# Tuning an antibody against an FKBP domain

The target is the FKBP-type PPIase domain of the 46 kDa FK506-binding nuclear protein from Spodoptera frugiperda: GKVVMVYYEGRLKQNNKMFDNCVKGPGFKFRLGSKEVISGWDVGIAGMKVGGKRKIVCPPAMAYGAKGSPPVIPPNSTLVFEVDLKNVK

The starting binder is an antibody Fv: VH: EVQLVQSGAEVKKPGSSVKVSCKASGYSNSGSVISWVRQAPGQGLEWMGVISMFIGVTNYAQKFQGRVTITADESTSTAYMELSSLRSEDTAVYYCARRMIIRLIRAGYWGQGTLVTVSS VL: NFMLTQPHSVSESPGKTVTISCTRSSGKIENNYLQWYQQRPGSAPTTVIYEDTKPPSGVPDRFSGSIDSSSNSASLTISGLKTEDEADYYCQSDDTSVTVDVFGGGTKLTVL

In silico complex, binder last:
Amino acid sequence: GKVVMVYYEGRLKQNNKMFDNCVKGPGFKFRLGSKEVISGWDVGIAGMKVGGKRKIVCPPAMAYGAKGSPPVIPPNSTLVFEVDLKNVK
Amino acid sequence: EVQLVQSGAEVKKPGSSVKVSCKASGYSNSGSVISWVRQAPGQGLEWMGVISMFIGVTNYAQKFQGRVTITADESTSTAYMELSSLRSEDTAVYYCARRMIIRLIRAGYWGQGTLVTVSS
Amino acid sequence: NFMLTQPHSVSESPGKTVTISCTRSSGKIENNYLQWYQQRPGSAPTTVIYEDTKPPSGVPDRFSGSIDSSSNSASLTISGLKTEDEADYYCQSDDTSVTVDVFGGGTKLTVL
Repeated sequence: GKVVMVYYEGRLKQNNKMFDNCVKGPGFKFRLGSKEVISGWDVGIAGMKVGGKRKIVCPPAMAYGAKGSPPVIPPNSTLVFEVDLKNVK
Repeated sequence: EVQLVQSGAEVKKPGSSVKVSCKASGYSNSGSVISWVRQAPGQGLEWMGVISMFIGVTNYAQKFQGRVTITADESTSTAYMELSSLRSEDTAVYYCARRMIIRLIRAGYWGQGTLVTVSS
Repeated sequence: NFMLTQPHSVSESPGKTVTISCTRSSGKIENNYLQWYQQRPGSAPTTVIYEDTKPPSGVPDRFSGSIDSSSNSASLTISGLKTEDEADYYCQSDDTSVTVDVFGGGTKLTVL
């Protein structure tokens, strides 16, 4: 339920192409565990400490599933994130 | 906190082109998807097309294929929509809308709209 | 491609409940996420329902969304109507295979 700020890079596992990042400024802000983001993030970021880094592999069921997220995320995509927890409030 | 600021209103003659800009202010626009949606006076919302800011992939509604070009400059966090061969029926408010790929909400941010008037 | 069909207008009294329908012409409605947008005069649209049923933070619980597979339609239901709910409402969905978004024609809600 806490608000977190992260840097991250996101890639499609199938071709290793980056589709998203946040590597500058105060970080990408969201309320952890509140379903604002894909479930792979709510689960995978839980328990991180400020200054911590994680590689988070999100299977389709914890990302966008069979529906995907056009035009960027194809159906049934596994997503790979490198996440750096910058702040917790 | 992200805001989308669009370029100002334009008056155009039939047959000309218009290019509307949409600049994200605040932090990171990487991985954003920008959609362009227009609304003629008294009418509903009409999707025109989309660009992935980071990847550069575009898709256009069939109605606008051949007349619309959507581009992005990721270094300035700005998307552009250019509509050519303008007709009076292209008079509308043109909106950009942004979705962050990691968030579940669709079109969470909208620009203020840009009125384009096409008259002779 | 496909169409989303909405009633042109609906009206209802304050305190009552209204339902706005959105019917998909081809393809199964449940195969793609559906959004609802509210637009007040002179303003840009704002999201009131995303992913079929979910209101964003700041949208009152009296706004709810549902999907009916048998009629291939979605519904936006607004209970406890307030005069500030008077607006145009649009549904929106997509076709994942061709990366196309479609808006419904819009519904003008009048609260009298």

Antibody residues carry HC (heavy chain) or LC (light chain), and unprefixed residues belong to the target. Numbering runs sequentially along each chain.

The site is a hydrophobic pocket lined by Phe28, Val37, Ile38, Trp41 and Phe81, with Glu36 and Tyr64 nearby. CDR-H3 reaches into it, while other antibody loops meet the stretches from Met18 to Asn21 and Lys67 to Val72.

Nothing here is measured: structures and outcomes alike are computed predictions. Each mutant is compared with the parent sequence, meaning the best design so far.

## HC G31H and R103H

Is this mutant a better binder, a worse one, or equivalent? Far worse, by prediction.

In CDR-H3, HC Arg103 forms a salt bridge with Glu36 and hydrogen bonds with Tyr64 and the Lys29 backbone. Histidine keeps only its packing against Phe28. HC His31 in CDR-H1 merely grazes the target, like the glycine it replaces, so the lost polar contacts are the likelier cause.

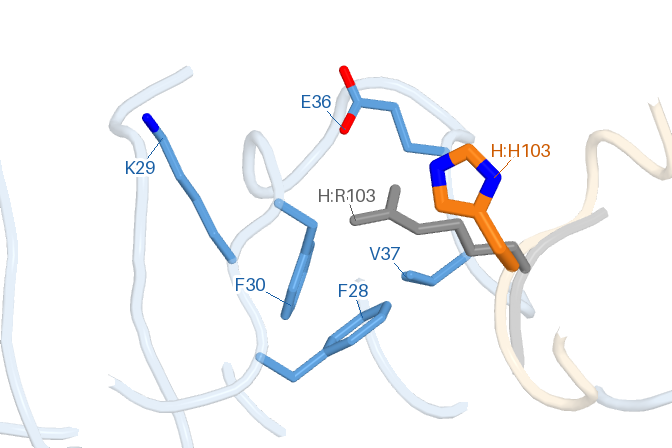
HC R103H near Phe28, Lys29 and Glu36, with the old side chain gray, the new one orange and target residues blue. In every panel, a dashed line is a polar contact in that particular model; some don't hold up in repeat predictions, and the text doesn't count them.

## HC S30D and I102L

Does this mutant hold the target more tightly? Seemingly not; its predicted grip loosens.

In the pocket, HC Leu102 gains Tyr8 but gives up isoleucine's packing against Phe28 and Val37, suggesting that branching matters even at equal size. In CDR-H1, HC Asp30 loses serine's hydrogen bond to Asn21, which could also contribute.

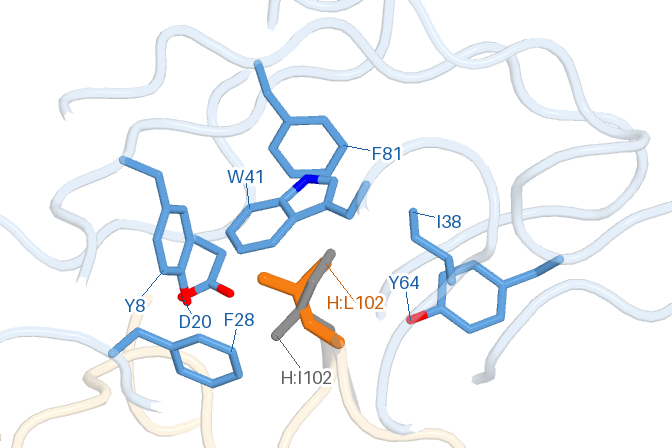
HC I102L among Tyr8, Phe28, Ile38, Trp41 and Phe81.

## HC N29S and I102V

Is this mutant going to bind worse? No, it is predicted to bind better, and it becomes the parent sequence.

HC Val102 lets go of Val37 but keeps Phe28, Trp41, Phe81 and the backbone hydrogen bond with Ile38. Nearby, HC Arg99 gains a hydrogen bond to Tyr64. A smaller side chain that retains isoleucine's beta branching may seat the loop more comfortably. Neither HC Asn29 nor HC Ser29 makes steady contact, though an indirect contribution is possible.

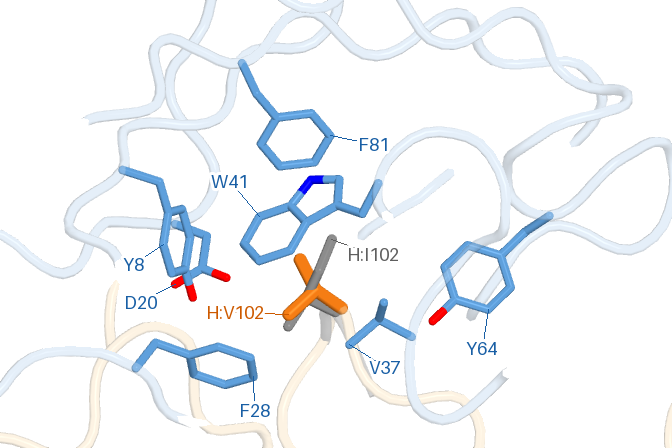
HC I102V among Phe28, Val37, Trp41 and Phe81.

## HC S30R and V102N

Better, worse or equivalent with this pair? The computed binding is much worse.

HC Asn102 hydrogen bonds to Tyr8 and still meets Trp41 and Phe81, but loses Phe28. Burying an amide among aromatic rings probably costs more than the new bond repays. HC Arg30 stays in contact with Asn21, and its share of the decline cannot be separated.

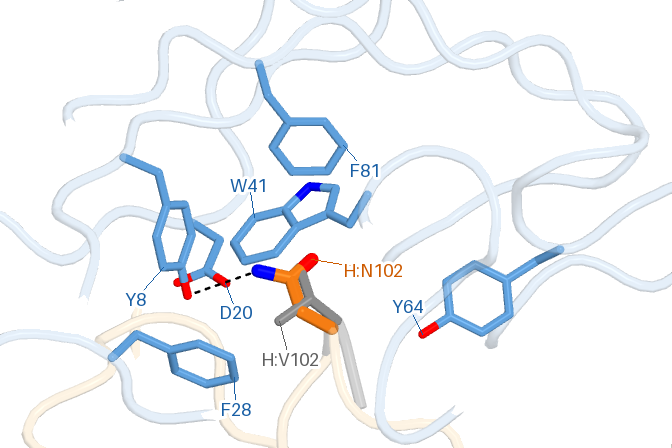
HC V102N among Tyr8, Phe28, Trp41 and Phe81.

## HC R103Y and LC T99V

Do these substitutions tighten the hold? Apparently not; the modelled hold weakens.

HC Tyr103 lies against Phe28 and Glu36, but arginine's salt bridge and hydrogen bonds are gone. In CDR-L3, LC Val99 meets Pro70 and Pro71 just as threonine does, which points toward the heavy chain change.

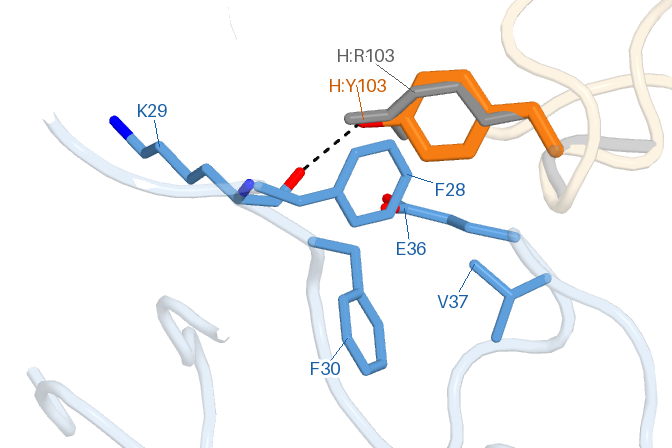
HC R103Y beside Phe28, Lys29 and Glu36.

## HC I101P

Will a proline in CDR-H3 make binding worse? No, predicted binding improves, and the substitution is carried forward.

HC Pro101 retains isoleucine's contacts with Phe19, Asp20 and Val72 and its backbone hydrogen bond to Tyr64, dropping Ile73. Elsewhere, HC Ser29 gains a hydrogen bond to Asp20. As the only substitution, proline earns the credit, perhaps because its ring restrains the loop in a shape that suits the site.

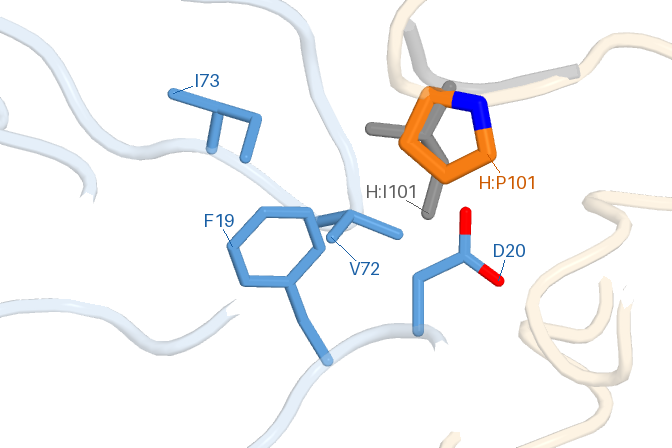
HC I101P beside Phe19, Asp20, Val72 and Ile73.

## LC E30D and D94Y

How does this mutant compare: better, worse or equivalent? Better, by prediction, so both substitutions join the parent sequence.

In CDR-L3, LC Tyr94 keeps aspartate's contact with Pro70 and adds a hydrogen bond to the Gly68 backbone. In CDR-L1, LC Asp30 loses the backbone hydrogen bond that glutamate makes to Lys67. Aromatic rings sit well against proline, making tyrosine the more plausible contributor, though it is not tested alone.

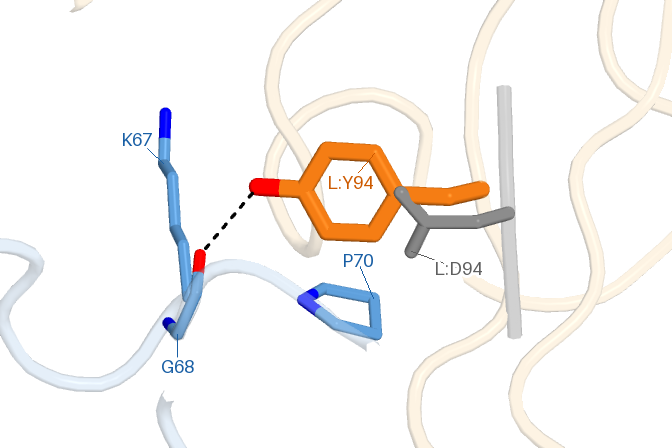
LC D94Y beside Lys67, Gly68 and Pro70.

## HC F54L and R103L

Does this mutant grip more firmly? Seemingly not; its predicted grip loosens sharply.

HC Leu103 loses arginine's polar contacts and its packing against Phe28, and only brushes Val37 and Tyr64. In CDR-H2, HC Leu54 preserves phenylalanine's contacts with Met18 and Phe19 and adds Asp20, so the trouble probably lies in CDR-H3.

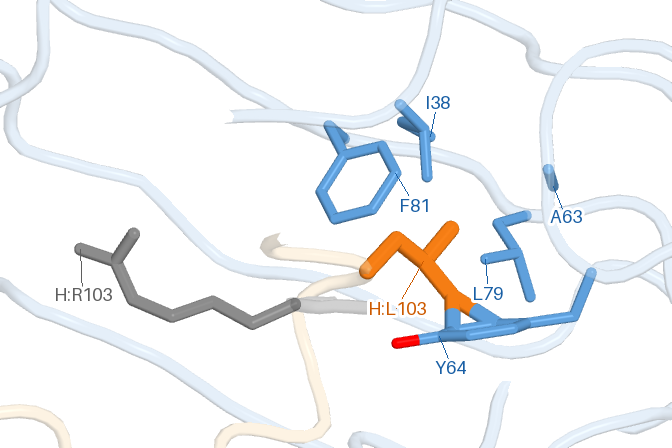
HC R103L near Ile38, Tyr64 and Phe81, with the old binder laid onto the new pose.

## HC S30G and LC N31D

Is this pair going to weaken binding? Yes, the prediction is worse.

HC Gly30 keeps the backbone pairing with Asn21 but lacks the hydroxyl through which serine also bonds to that residue. Glycine may loosen the loop as well. LC Asp31 in CDR-L1 only skims Lys67, as asparagine does, so its new charge earns no salt bridge.

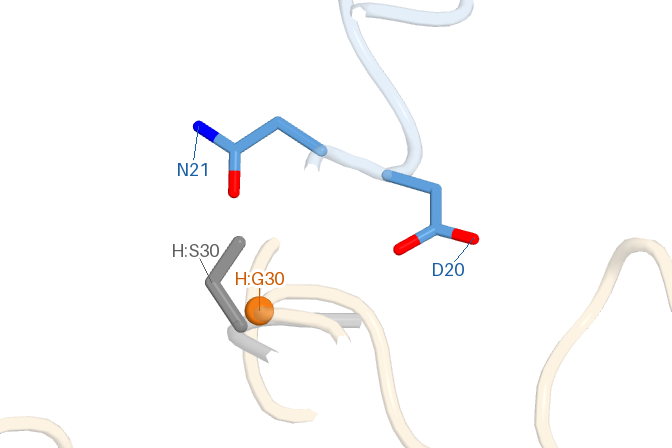
HC S30G beside Asp20 and Asn21.

## HC L104P and I105V

Do these CDR-H3 changes give a better, worse or equivalent binder? A worse one, as modelled.

HC Pro104 preserves leucine's packing against Val37, Ile38 and Tyr64, but the backbone hydrogen bond with Glu36 disappears. Proline has no amide hydrogen to donate, a likely explanation. Neither HC Ile105 nor HC Val105 steadily touches the target.

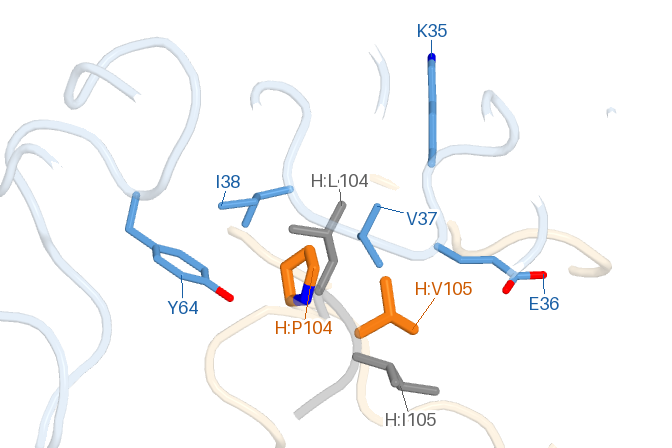
HC L104P and I105V near Glu36, Val37, Ile38 and Tyr64.

## HC S30G and R103L

Does this combination hold on more tightly? It seems not; the computed hold is far weaker.

Here HC Leu103 keeps Phe28 and the backbone bond to Tyr64 but loses Glu36 and Lys29, while HC Gly30 no longer hydrogen bonds to Asn21. The drop is larger than in the other HC S30G mutant, suggesting that packing cannot replace arginine's polar tip.

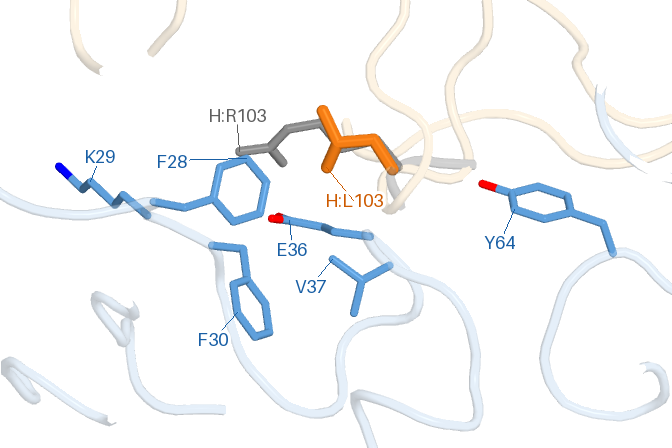
HC R103L beside Phe28, Lys29, Glu36 and Tyr64.

## HC V50W and R103Q

Will this mutant bind worse? Yes, it is expected to bind much worse.

HC Gln103 retains Phe28 and Tyr64, but this shorter, neutral side chain loses the links to Glu36 and Lys29. Polarity alone appears insufficient. In CDR-H2, HC Trp50 rests against Pro71 as valine does, although its bulk may carry its own cost.

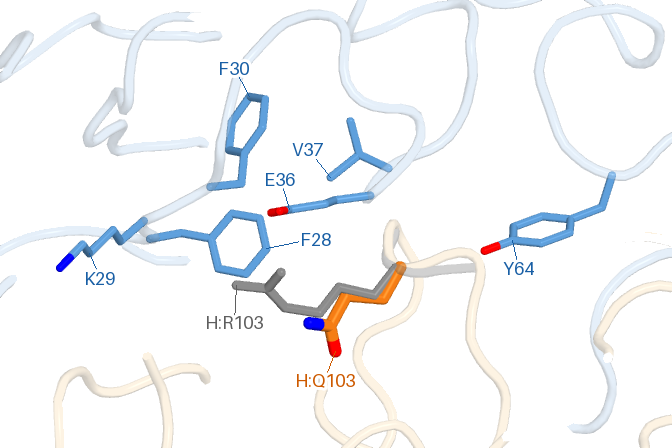
HC R103Q beside Phe28, Lys29, Glu36 and Tyr64.

## HC G31E and R103H

Is binding better, worse or unchanged here? Far worse, according to the prediction.

HC His103 shifts toward Tyr8 and Ile38, abandoning Phe28, Lys29 and Glu36, which suggests a differently seated loop. HC Glu31 keeps glycine's backbone bond to Asp20 and adds packing against Asp20 and Val72, but placing two acidic residues together may be unfavorable.

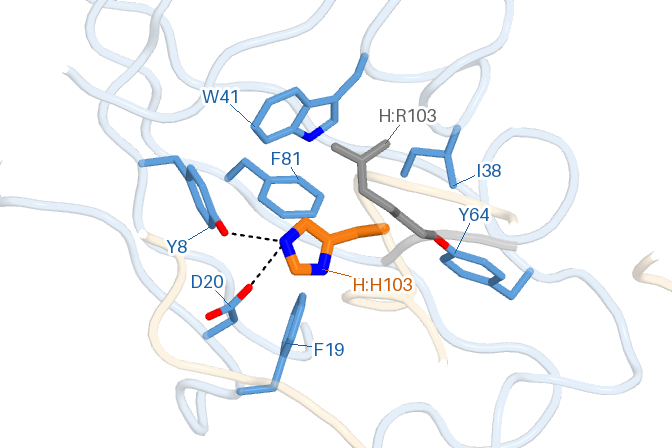
HC R103H near Tyr8, Ile38 and Tyr64, with the old binder laid onto the new pose.

## HC S52Y and R106T

Does this pair strengthen the grip? Seemingly not; the modelled grip slackens greatly.

In CDR-H2, HC Tyr52 presses against Pro71 and Val72, which serine hardly reaches, while HC Val33 and HC Val50 lose Pro71. In CDR-H3, HC Thr106 drops arginine's hydrogen bond to the Pro70 backbone. Crowding, the missing bond or both could be responsible.

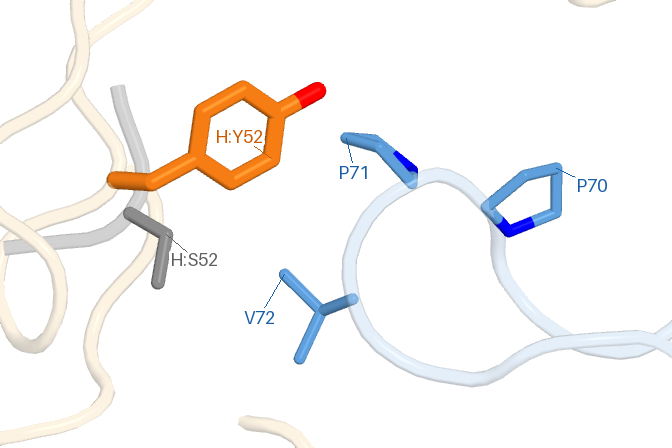
HC S52Y beside Pro70, Pro71 and Val72.

## HC Y27T and LC D52L

Is this mutant going to bind worse? No, predicted binding is about equal, and the parent sequence stays.

HC Thr27 in CDR-H1 loses tyrosine's packing against Lys29, and LC Leu52 in CDR-L2 loses aspartate's salt bridge with Lys67. Gains elsewhere, including a backbone bond from LC Asp30 to Lys67, may compensate, but the contacts do not clearly explain the tie.

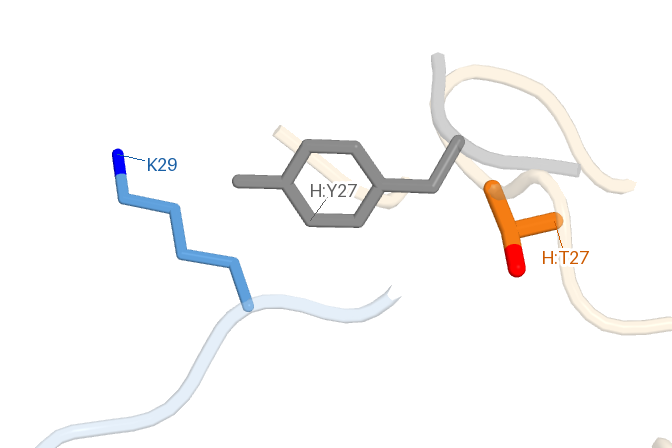
HC Y27T beside Lys29.

## What this target wants from a binder

The best design carries HC N29S, I101P and I102V with LC E30D and D94Y, and is predicted to bind far better than the start.

Its sequence is: VH: EVQLVQSGAEVKKPGSSVKVSCKASGYSSSGSVISWVRQAPGQGLEWMGVISMFIGVTNYAQKFQGRVTITADESTSTAYMELSSLRSEDTAVYYCARRMPVRLIRAGYWGQGTLVTVSS VL: NFMLTQPHSVSESPGKTVTISCTRSSGKIDNNYLQWYQQRPGSAPTTVIYEDTKPPSGVPDRFSGSIDSSSNSASLTISGLKTEDEADYYCQSYDTSVTVDVFGGGTKLTVL

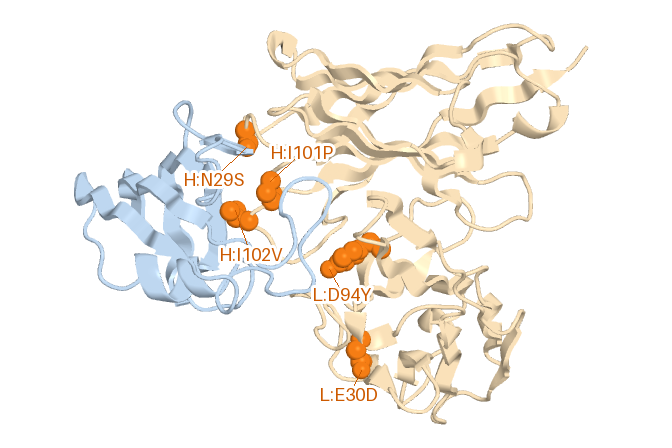
The final complex, with the target pale blue, the binder pale orange and side chains that differ from the start as orange spheres.

The predictions favor an interface built around CDR-H3: proline at HC 101, a small, beta-branched hydrophobic residue at HC 102, arginine at HC 103 to reach Glu36 and Lys29, and a hydrophobic residue with a free backbone NH at HC 104. Every mutant lacking HC Arg103 fares worse, a consistent pattern even though each carries a second substitution.

Around that core, they favor serine at HC 30 to hydrogen bond with Asn21 and tyrosine at LC 94 against Gly68 and Pro70. The lysine contacts of HC Tyr27 and LC Asp52 look more dispensable.

They disfavor leucine or a polar amide at HC 102, proline at HC 104, and a bulky HC 52 combined with loss of HC Arg106. Apart from HC I101P, all these preferences are inferred from paired substitutions.